# Side-chain changes in a nanobody directed at a bacterial GIY-YIG domain-containing protein

The surface covered by the binder consists of a stretch of β-strand, the end of a helix and the loop that follows it. It belongs to a bacterial GIY-YIG domain-containing protein and offers exposed backbone groups among hydrophobic and basic side chains. The binder is a nanobody (VHH) of 112 residues.

Target sequence: MTWYFYVVQTVKGALYAGITTNVRRRYHEHVTGSRKAAKFLRANPPSKLVFKCRIGSRSLALKVEYRFKRLPKRSKEAIIRTGVLHFDRKSGEIQQ

Starting nanobody: EVQLVESGGGLVQAGGSLRLSCVASGIDIDDVNMAWYRQPPGNERDWVATIFYVGLYYADSVKGRFTVSRDNAKNTLYLQMNSLEPEDTATYYCWDNFNQIWGQGTLVTVSS

In silico complex, binder last:
């Protein structure tokens, strides 16, 4: 089962990162504000999906998500703008 | 298997225009981040432009001169390059961010 990494931008410009096996379904859950939606996105309405990429295993996707969330906002924005996410296939470490 | 094939490169005079194409197979380009990069001779690859849904992003050096677009029916990414300068000489690559895959590149040479 293939896992994907994605980023949502809120109406106020905040970034929310997540992982899923189905980006379209997961994004729809967030947009509709259902009880399945992330707590953050129920309080901070999503505006658009701004990034997605194929990762592979759940374990690697969790590592990439963890590392991305700890990046400075400018680094997150650069990844989204350039469309480049380089990461180590073993550690999930993100390289700029 | 995903494949990206660039074309449309060549020799052009400064001030001229070229339109690059990147034909994709194995993925729908309208649903993923797609980007153009370029590698000047003897240098690293530099980001040029990105398209994702309605989002368009450009490097400062190409703003106003280059336009990224796509044709979903042909599953093809485009880069329209106008007002070309010798500094735009490079091998141009398309990038499929979703699968983390590069195309093979197409050479653009801008002569003065």
């Amino acid at each position: 089962m293939t896992w994907y990494f994605y980023v949502v931008q809120t109406v106020k410009g905040a970034l929310y990162a997540g992982i899923t096996t189905n980006v379209r379904r997961r994004y729809h859950e967030h947009v509709t504000g259902s009880r399945k939606a992330a707590k953050f996105l129920r309080a901070n309405p999503p505006s658009k999906l701004v990034f997605k990429c194929r990762i592979g295993s759940r374990s690697l996707a969790l590592k990439v998500e963890y590392r991305f969330k700890r990046l400075p906002k400018r680094s997150k924005e650069a990844i989204i703008r350039t469309g480049v996410l380089h990461f180590d296939r073993k550690s999930g470490e993100i390289q700029q | 298997e995903v494949q990206l094939v660039e074309s449309g490169g060549g020799l052009v005079q400064a001030g001229g225009s070229l339109r690059l194409s990147c034909v994709a197979s194995g993925i729908d380009i309208d649903d993923v981040n797609m980007a153009w990069y370029r590698q000047p001779p003897g240098n690293e690859r530099d980001w040029v432009a990105t398209i994702f849904y309605v989002g368009l992003y450009y490097a400062d050096s190409v703003k106003g001169r280059f336009t990224v677009s796509r044709d979903n029916a042909k599953n093809t990414l485009y880069l329209q390059m106008n007002s070309l300068e010798p500094e735009d000489t490079a091998t141009y690559y398309c990038w499929d961010n979703f699968n983390q895959i590069w195309g093979q590149g197409t050479l653009v040479t801008v002569s003065s």

Numbering is sequential along each chain and follows no antibody scheme. Target residues are always identified as such, and all others are the binder's. Structures and outcomes alike are computed, so statements about binding describe the predicted quality of an interface that no experiment has tested.

In the starting model, D31 and N33 of CDR1, F52 and Y53 of CDR2, and N97 to N99 of CDR3 lie along target residues L49 to R54. Y37, W47, T50, Y57, W95 and Q100 meet the helix end and loop, from target R81 to L85. Each variant is made from, and compared with, the best design so far, called the baseline.

(1) The predicted effect of Q100F is reduced binding. The CDR3 glutamine hydrogen-bonds to the backbone of target L85, which a phenyl ring cannot do. The variant has no reliably modelled pose, so the loss of this bond is only a likely explanation.

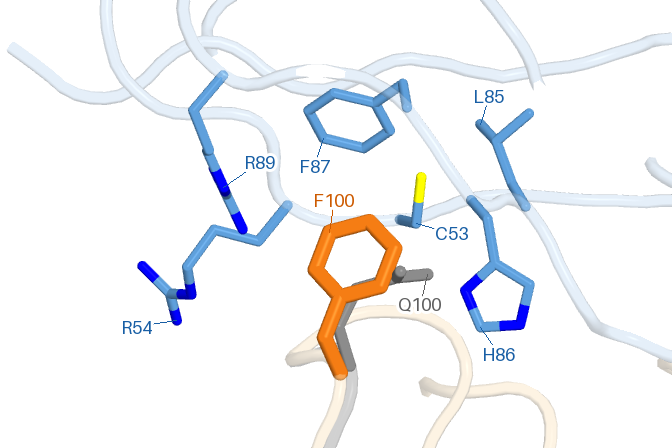
Q100F laid onto the earlier design's pose near target L85, H86 and F87, with the old side chain in gray, the new one in orange and target residues in blue. Only one of the repeated predictions is pictured each time, with dashes for its possible hydrogen bonds; the text counts only contacts that most of the models share.

(2) What D31V produces in the prediction is weaker binding. In CDR1, the aspartate forms a salt bridge and a backbone hydrogen bond with target K52. Valine has no charge to pair with the lysine, which may be why the variant cannot be placed with confidence.

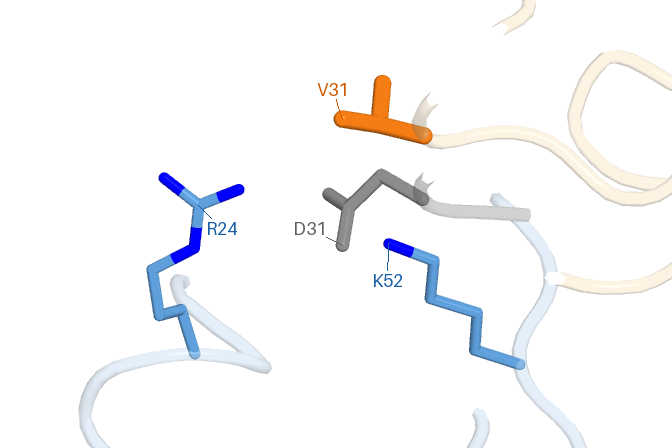
D31V with target R24 and K52.

(3) With F98W built in, the nanobody is expected to be a looser partner. F98, in CDR3, rests against target Y4, K52 and C53 while its backbone pairs with that of target R54. The larger indole may not fit this arrangement, although no dependable pose is available to show it.

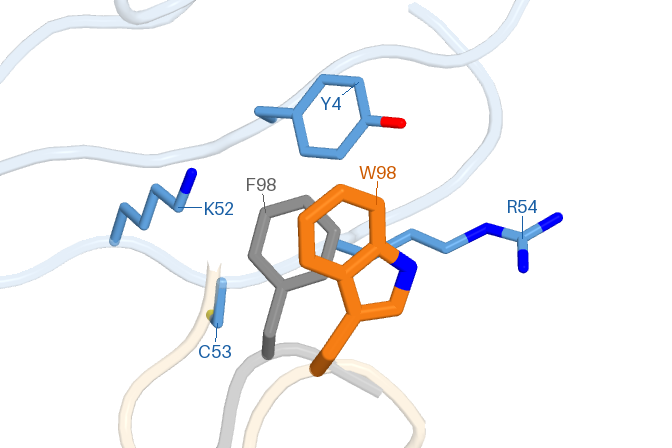
F98W beside target Y4, K52, C53 and R54.

(4) For predicted binding, Y57F is strongly beneficial. The CDR2 tyrosine lies against target R81, whereas the phenylalanine lies on target T82 and G83, and the whole binder shifts. D31 trades its bonds to target K52 for a hydrogen bond to target Y4, N33 gains contact with target C53 and a bond to the backbone of target G83, and Y37 loses its bond to target T82. Removing the hydroxyl appears to permit a better overall seating. This variant becomes the baseline.

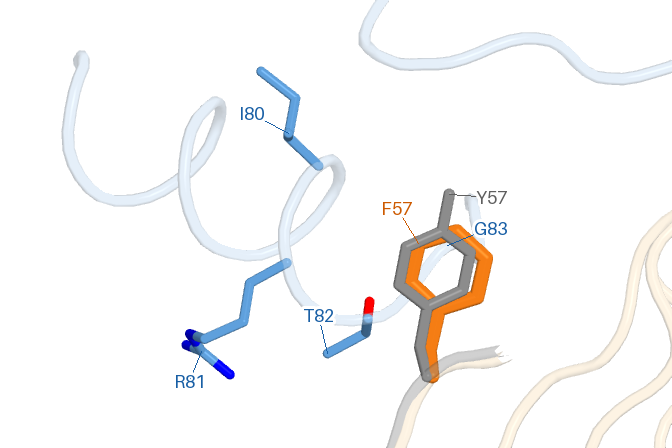
Y57F near target I80 to G83, with the old binder laid onto the new pose.

(5) Relative to the new baseline, F98Y greatly lowers predicted affinity. F98 now touches target R54 and I55 and makes a backbone hydrogen bond to target R89. The tyrosine instead returns to the earlier site at target Y4, K52 and C53, pairing with the backbone of target R54. D31 recovers its salt bridge, but F57 leaves target T82 and G83, suggesting that the change undoes part of the favorable seating.

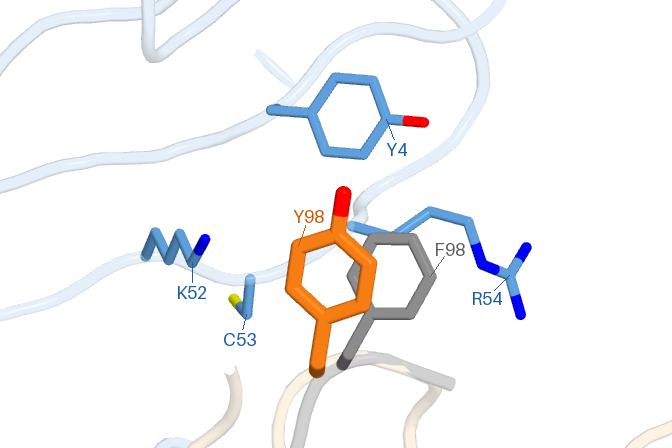
F98Y near target Y4, K52, C53 and R54, with the old binder laid onto the new pose.

(6) For N97S, the prediction is reduced binding. The CDR3 asparagine contacts target V84 and L85 and hydrogen-bonds to the latter's backbone, whereas serine touches only target G83 in a shifted pose. D31 gains salt bridges with target R24 and K52 but loses target Y4, and N33 loses its contacts with target C53 and G83. Serine is probably too short to hold the loop in the same way.

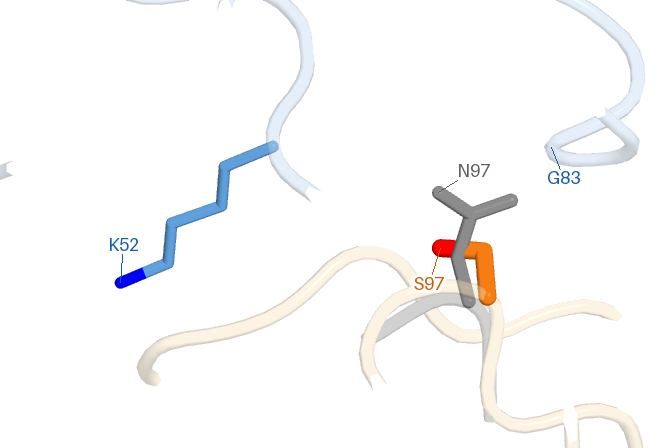
N97S near target K52 and G83, with the old binder laid onto the new pose.

(7) Y53D/F98Y produces tighter binding in the model. In CDR2, Y53 only grazes target K52, while aspartate forms a salt bridge with it. Y98 keeps the phenylalanine's contacts and adds packing against target R89, and V54 comes to touch target L49. Since F98Y alone does poorly on the same baseline, Y53D accounts for the reversal, perhaps by anchoring the pose. Whether the tyrosine itself helps is unresolved. Both changes are carried forward.

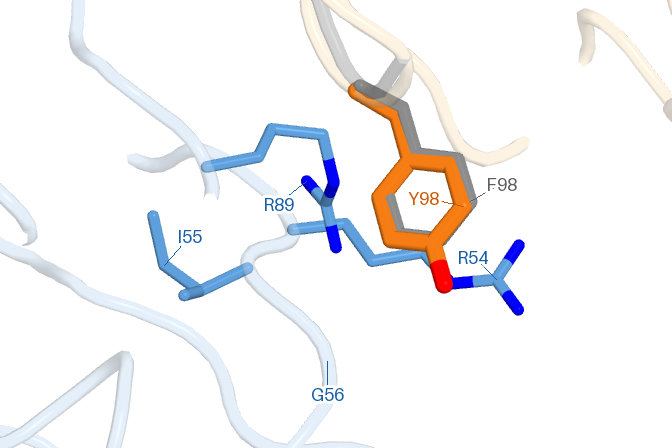
F98Y with target R54, I55, G56 and R89.

(8) Carrying N97Y/Q100F, the nanobody is predicted to be a much looser partner. Both original amides hydrogen-bond to the backbone of target L85, and Q100 also bonds to that of target F87 while lying against target H86, F87 and R89. The variant yields no trustworthy pose. Bulky rings plausibly disrupt this polar network, but the two changes cannot be separated here.

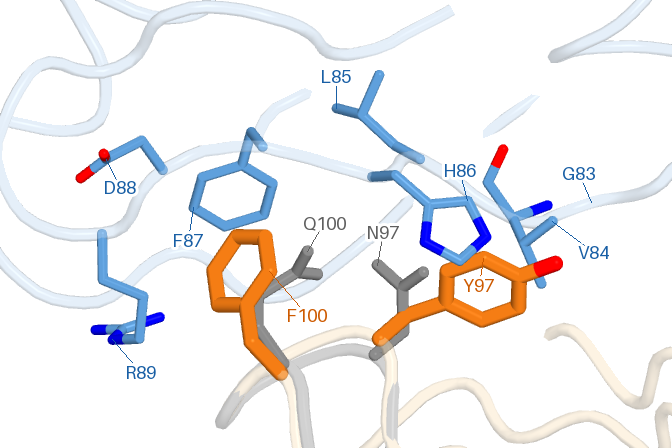
N97Y/Q100F laid onto the earlier design's pose along target G83 to R89.

(9) For modelled binding, T50R is severely detrimental. This CDR2 threonine hydrogen-bonds to the backbone of target T82 and fits against target G83 and V84. No convincing pose emerges with arginine, which is probably too long for the space and brings positive charge toward a basic surface.

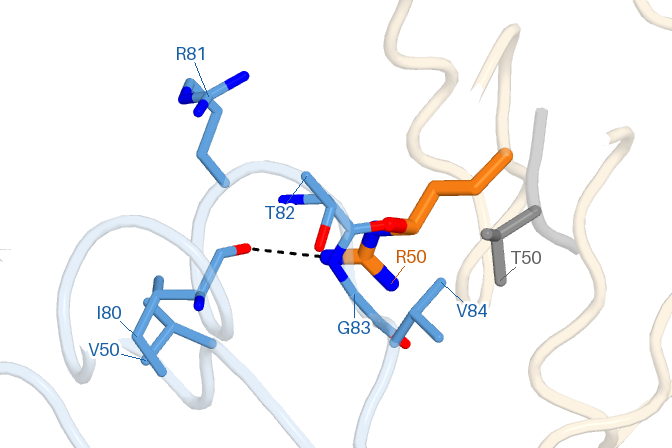
T50R with target V50 and I80 to V84.

(10) Against the baseline, A35V sharply lowers computed affinity. The CDR1 alanine hardly reaches target V84, and valine makes full contact. However, T50 loses its packing on target V84, N97 on target L85 and D31 on target Y4. A new salt bridge from D31 to target R54 and contact between F57 and target R81 do not compensate. The added bulk seems to displace its neighbors.

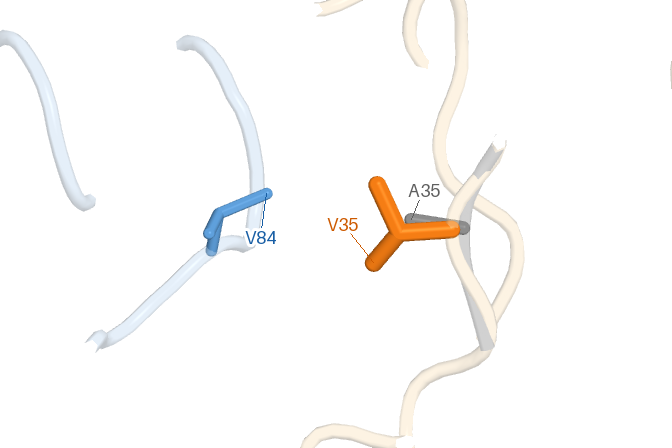
A35V facing target V84.

(11) The prediction for V54P is essentially no effect on binding. The CDR2 valine touches target L49, while proline has no consistent target contact, which suggests that the valine contributes little. The baseline keeps V54.

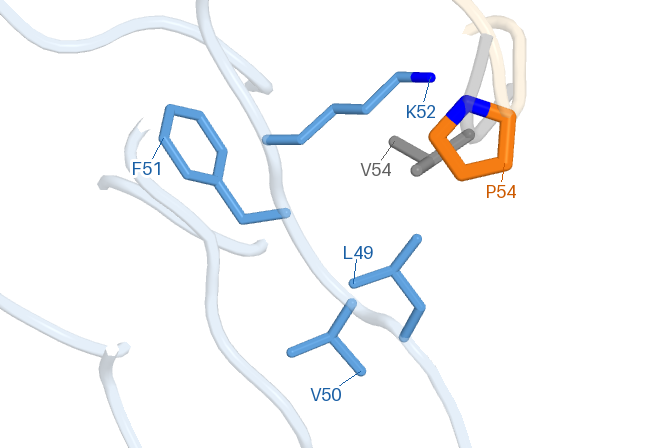
V54P beside target L49 to K52.

(12) What Y98R yields is far weaker predicted binding. Arginine keeps the backbone hydrogen bond to target R89 and contact with target R54, but loses the ring's packing against target I55 and R89. It also sets a positive charge beside that of target R54, so repulsion probably adds to the cost. Elsewhere, N33 leaves target C53, while D31 pairs with target K52 and N97 touches target V84.

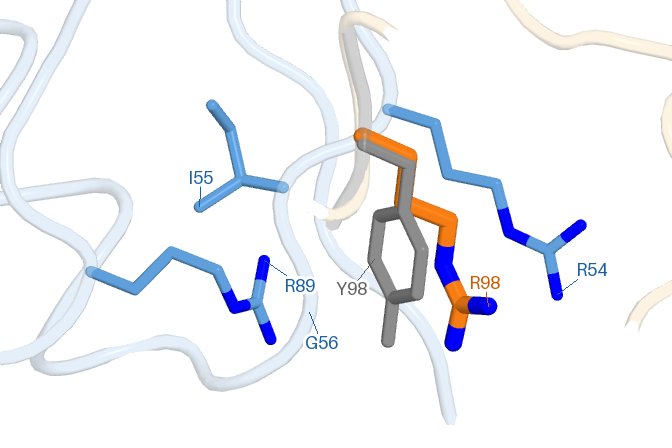
Y98R among target R54, I55, G56 and R89.

(13) If N33T is introduced, the target is expected to find the nanobody a looser partner. N33 links strand and loop by hydrogen-bonding to the backbones of target K52 and G83, and it rests on target C53. Threonine merely brushes these residues and is apparently too short to bridge them. V54 and N97 also lose packing on target L49 and L85, respectively, although Y37 gains target H86 and N97 gains target V84.

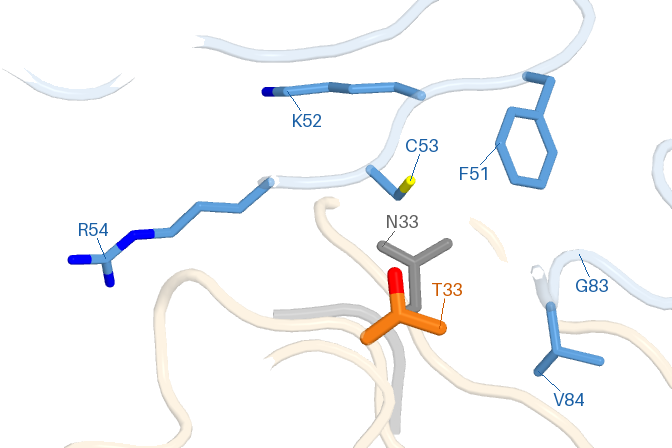
N33T with target K52, C53, G83 and V84.

(14) For predicted binding, Q100W is highly detrimental. The glutamine's bonds to the backbones of target L85 and F87 suit a slender amide that can both donate and accept. The bulky indole can only donate, a plausible cause that remains unconfirmed because the variant's pose is uncertain.

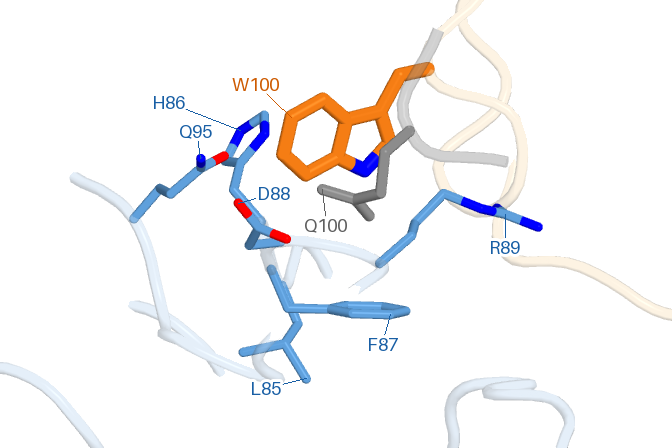
Q100W near target L85 to R89.

(15) Compared with the baseline, N33S greatly lowers modelled affinity. Serine retains the bond to the backbone of target G83 but loses target K52 and C53, leaving only the loop side of the bridge. N97 also loses packing on target L85. New contacts from D31 to target R54 and from Y37 to target H86 appear to be poor substitutes.

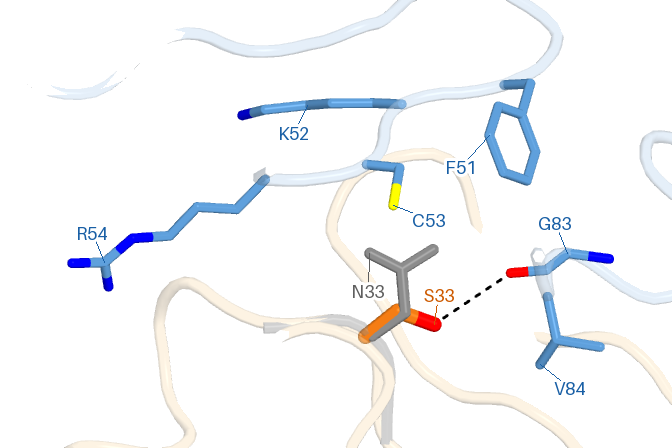
N33S near target K52, C53, R54 and G83.

(16) The computed effect of N33F is greatly reduced binding. A phenyl ring cannot reproduce the asparagine's bonds to target K52 and G83, and it may crowd the space between them. The variant has no reliable pose in which to check this.

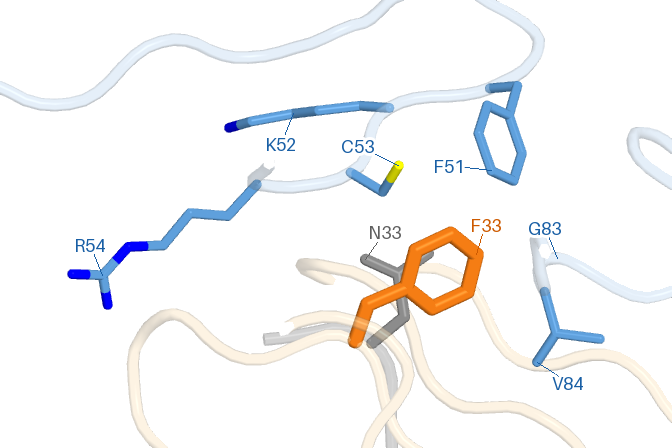
N33F laid onto the earlier design's pose near target K52, C53 and G83.

(17) N33M produces much weaker binding in the prediction, again without a credible pose. Methionine is flexible but lacks the amide that bonds to target K52 and G83. Taken with threonine, serine and phenylalanine, it suggests that this position needs both the reach and the polarity of asparagine.

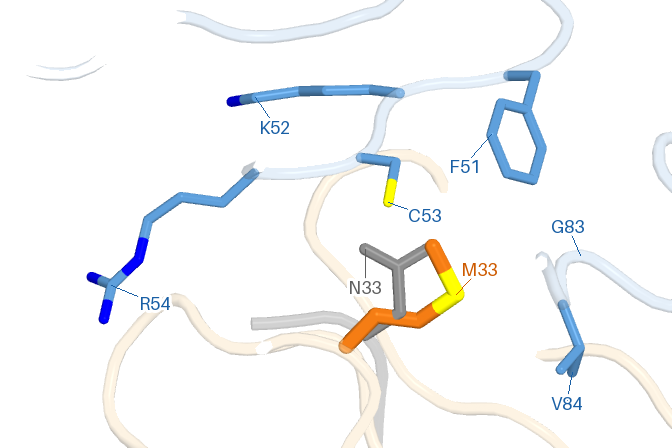
N33M with target F51 to R54, G83 and V84.

(18) With V54L, the nanobody is predicted to be a tighter partner. Valine reaches only target L49, whereas leucine extends across target L49, V50, F51 and K52. The longer side chain probably buries nonpolar surface that valine and proline leave uncovered. This variant becomes the baseline.

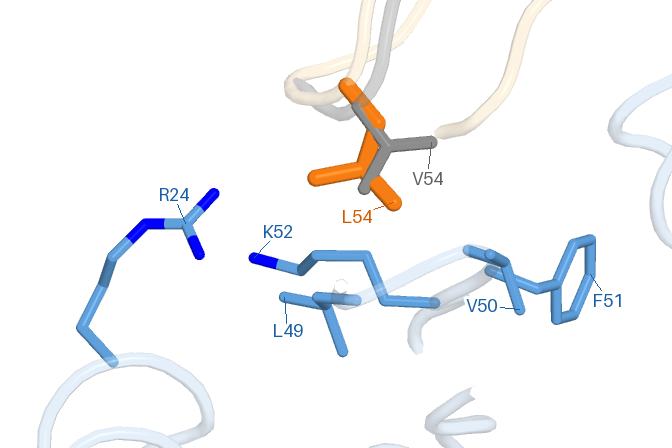
V54L beside target R24 and L49 to K52.

(19) For predicted binding, F57G is about neutral. In this baseline the ring only skims target I80, R81 and T82, and glycine makes no lasting contact. N97 gains packing on target V84 as F52 loses it on target K52. The earlier benefit of Y57F may therefore owe more to removing tyrosine than to the phenyl ring's own contacts. F57 is retained.

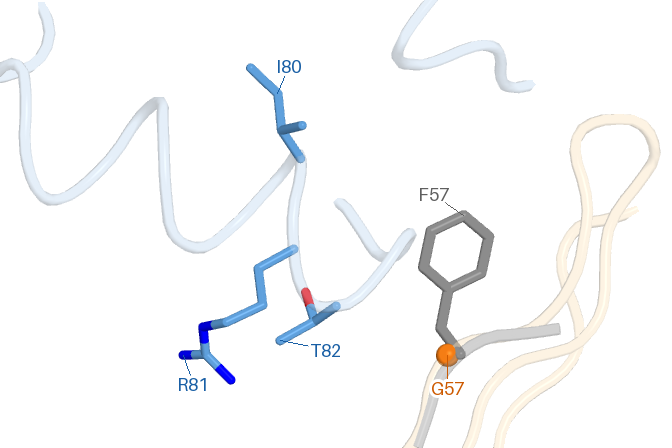
F57G near target I80, R81 and T82.

The best design overall carries Y53D/V54L/Y57F/F98Y. Its interface is modelled with confidence, and its predicted binding is far better than that of the starting nanobody.

Final sequence: EVQLVESGGGLVQAGGSLRLSCVASGIDIDDVNMAWYRQPPGNERDWVATIFDLGLFYADSVKGRFTVSRDNAKNTLYLQMNSLEPEDTATYYCWDNYNQIWGQGTLVTVSS

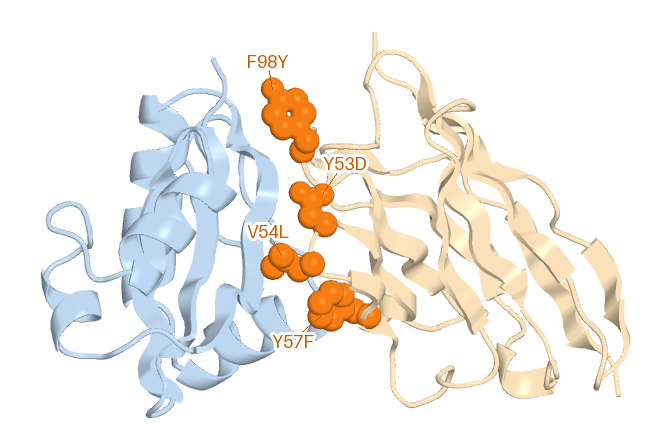
The whole final complex, with the target in pale blue, the binder in pale orange and side chains that differ from the start as orange spheres.

The predictions favor a binder that meets this target's exposed backbone with polar side chains of the appropriate length. N33 bridges target K52 and G83, T50 holds target T82, and N97 and Q100 follow the loop at target L85 and F87. Around them, W47, F52, W95, Y37 and W102 supply aromatic contacts, although none is tested by a change. Along the strand, the preferred residues are an aspartate at binder position 53 to pair with target K52, a leucine at 54 to cover target L49 to K52, and an aromatic ring at 98 against target R54 and I55, with tyrosine favored only alongside D53. Binder position 57 does better with phenylalanine than tyrosine, yet needs no ring in the final pose.

The models disfavor replacing the amides at binder positions 33, 97 and 100 with the shorter or more hydrophobic residues tried, placing arginine at 50 or 98, and adding bulk at 35. A new contact, even a salt bridge, does not improve predicted binding in these variants when the fit along the strand and loop is lost in exchange.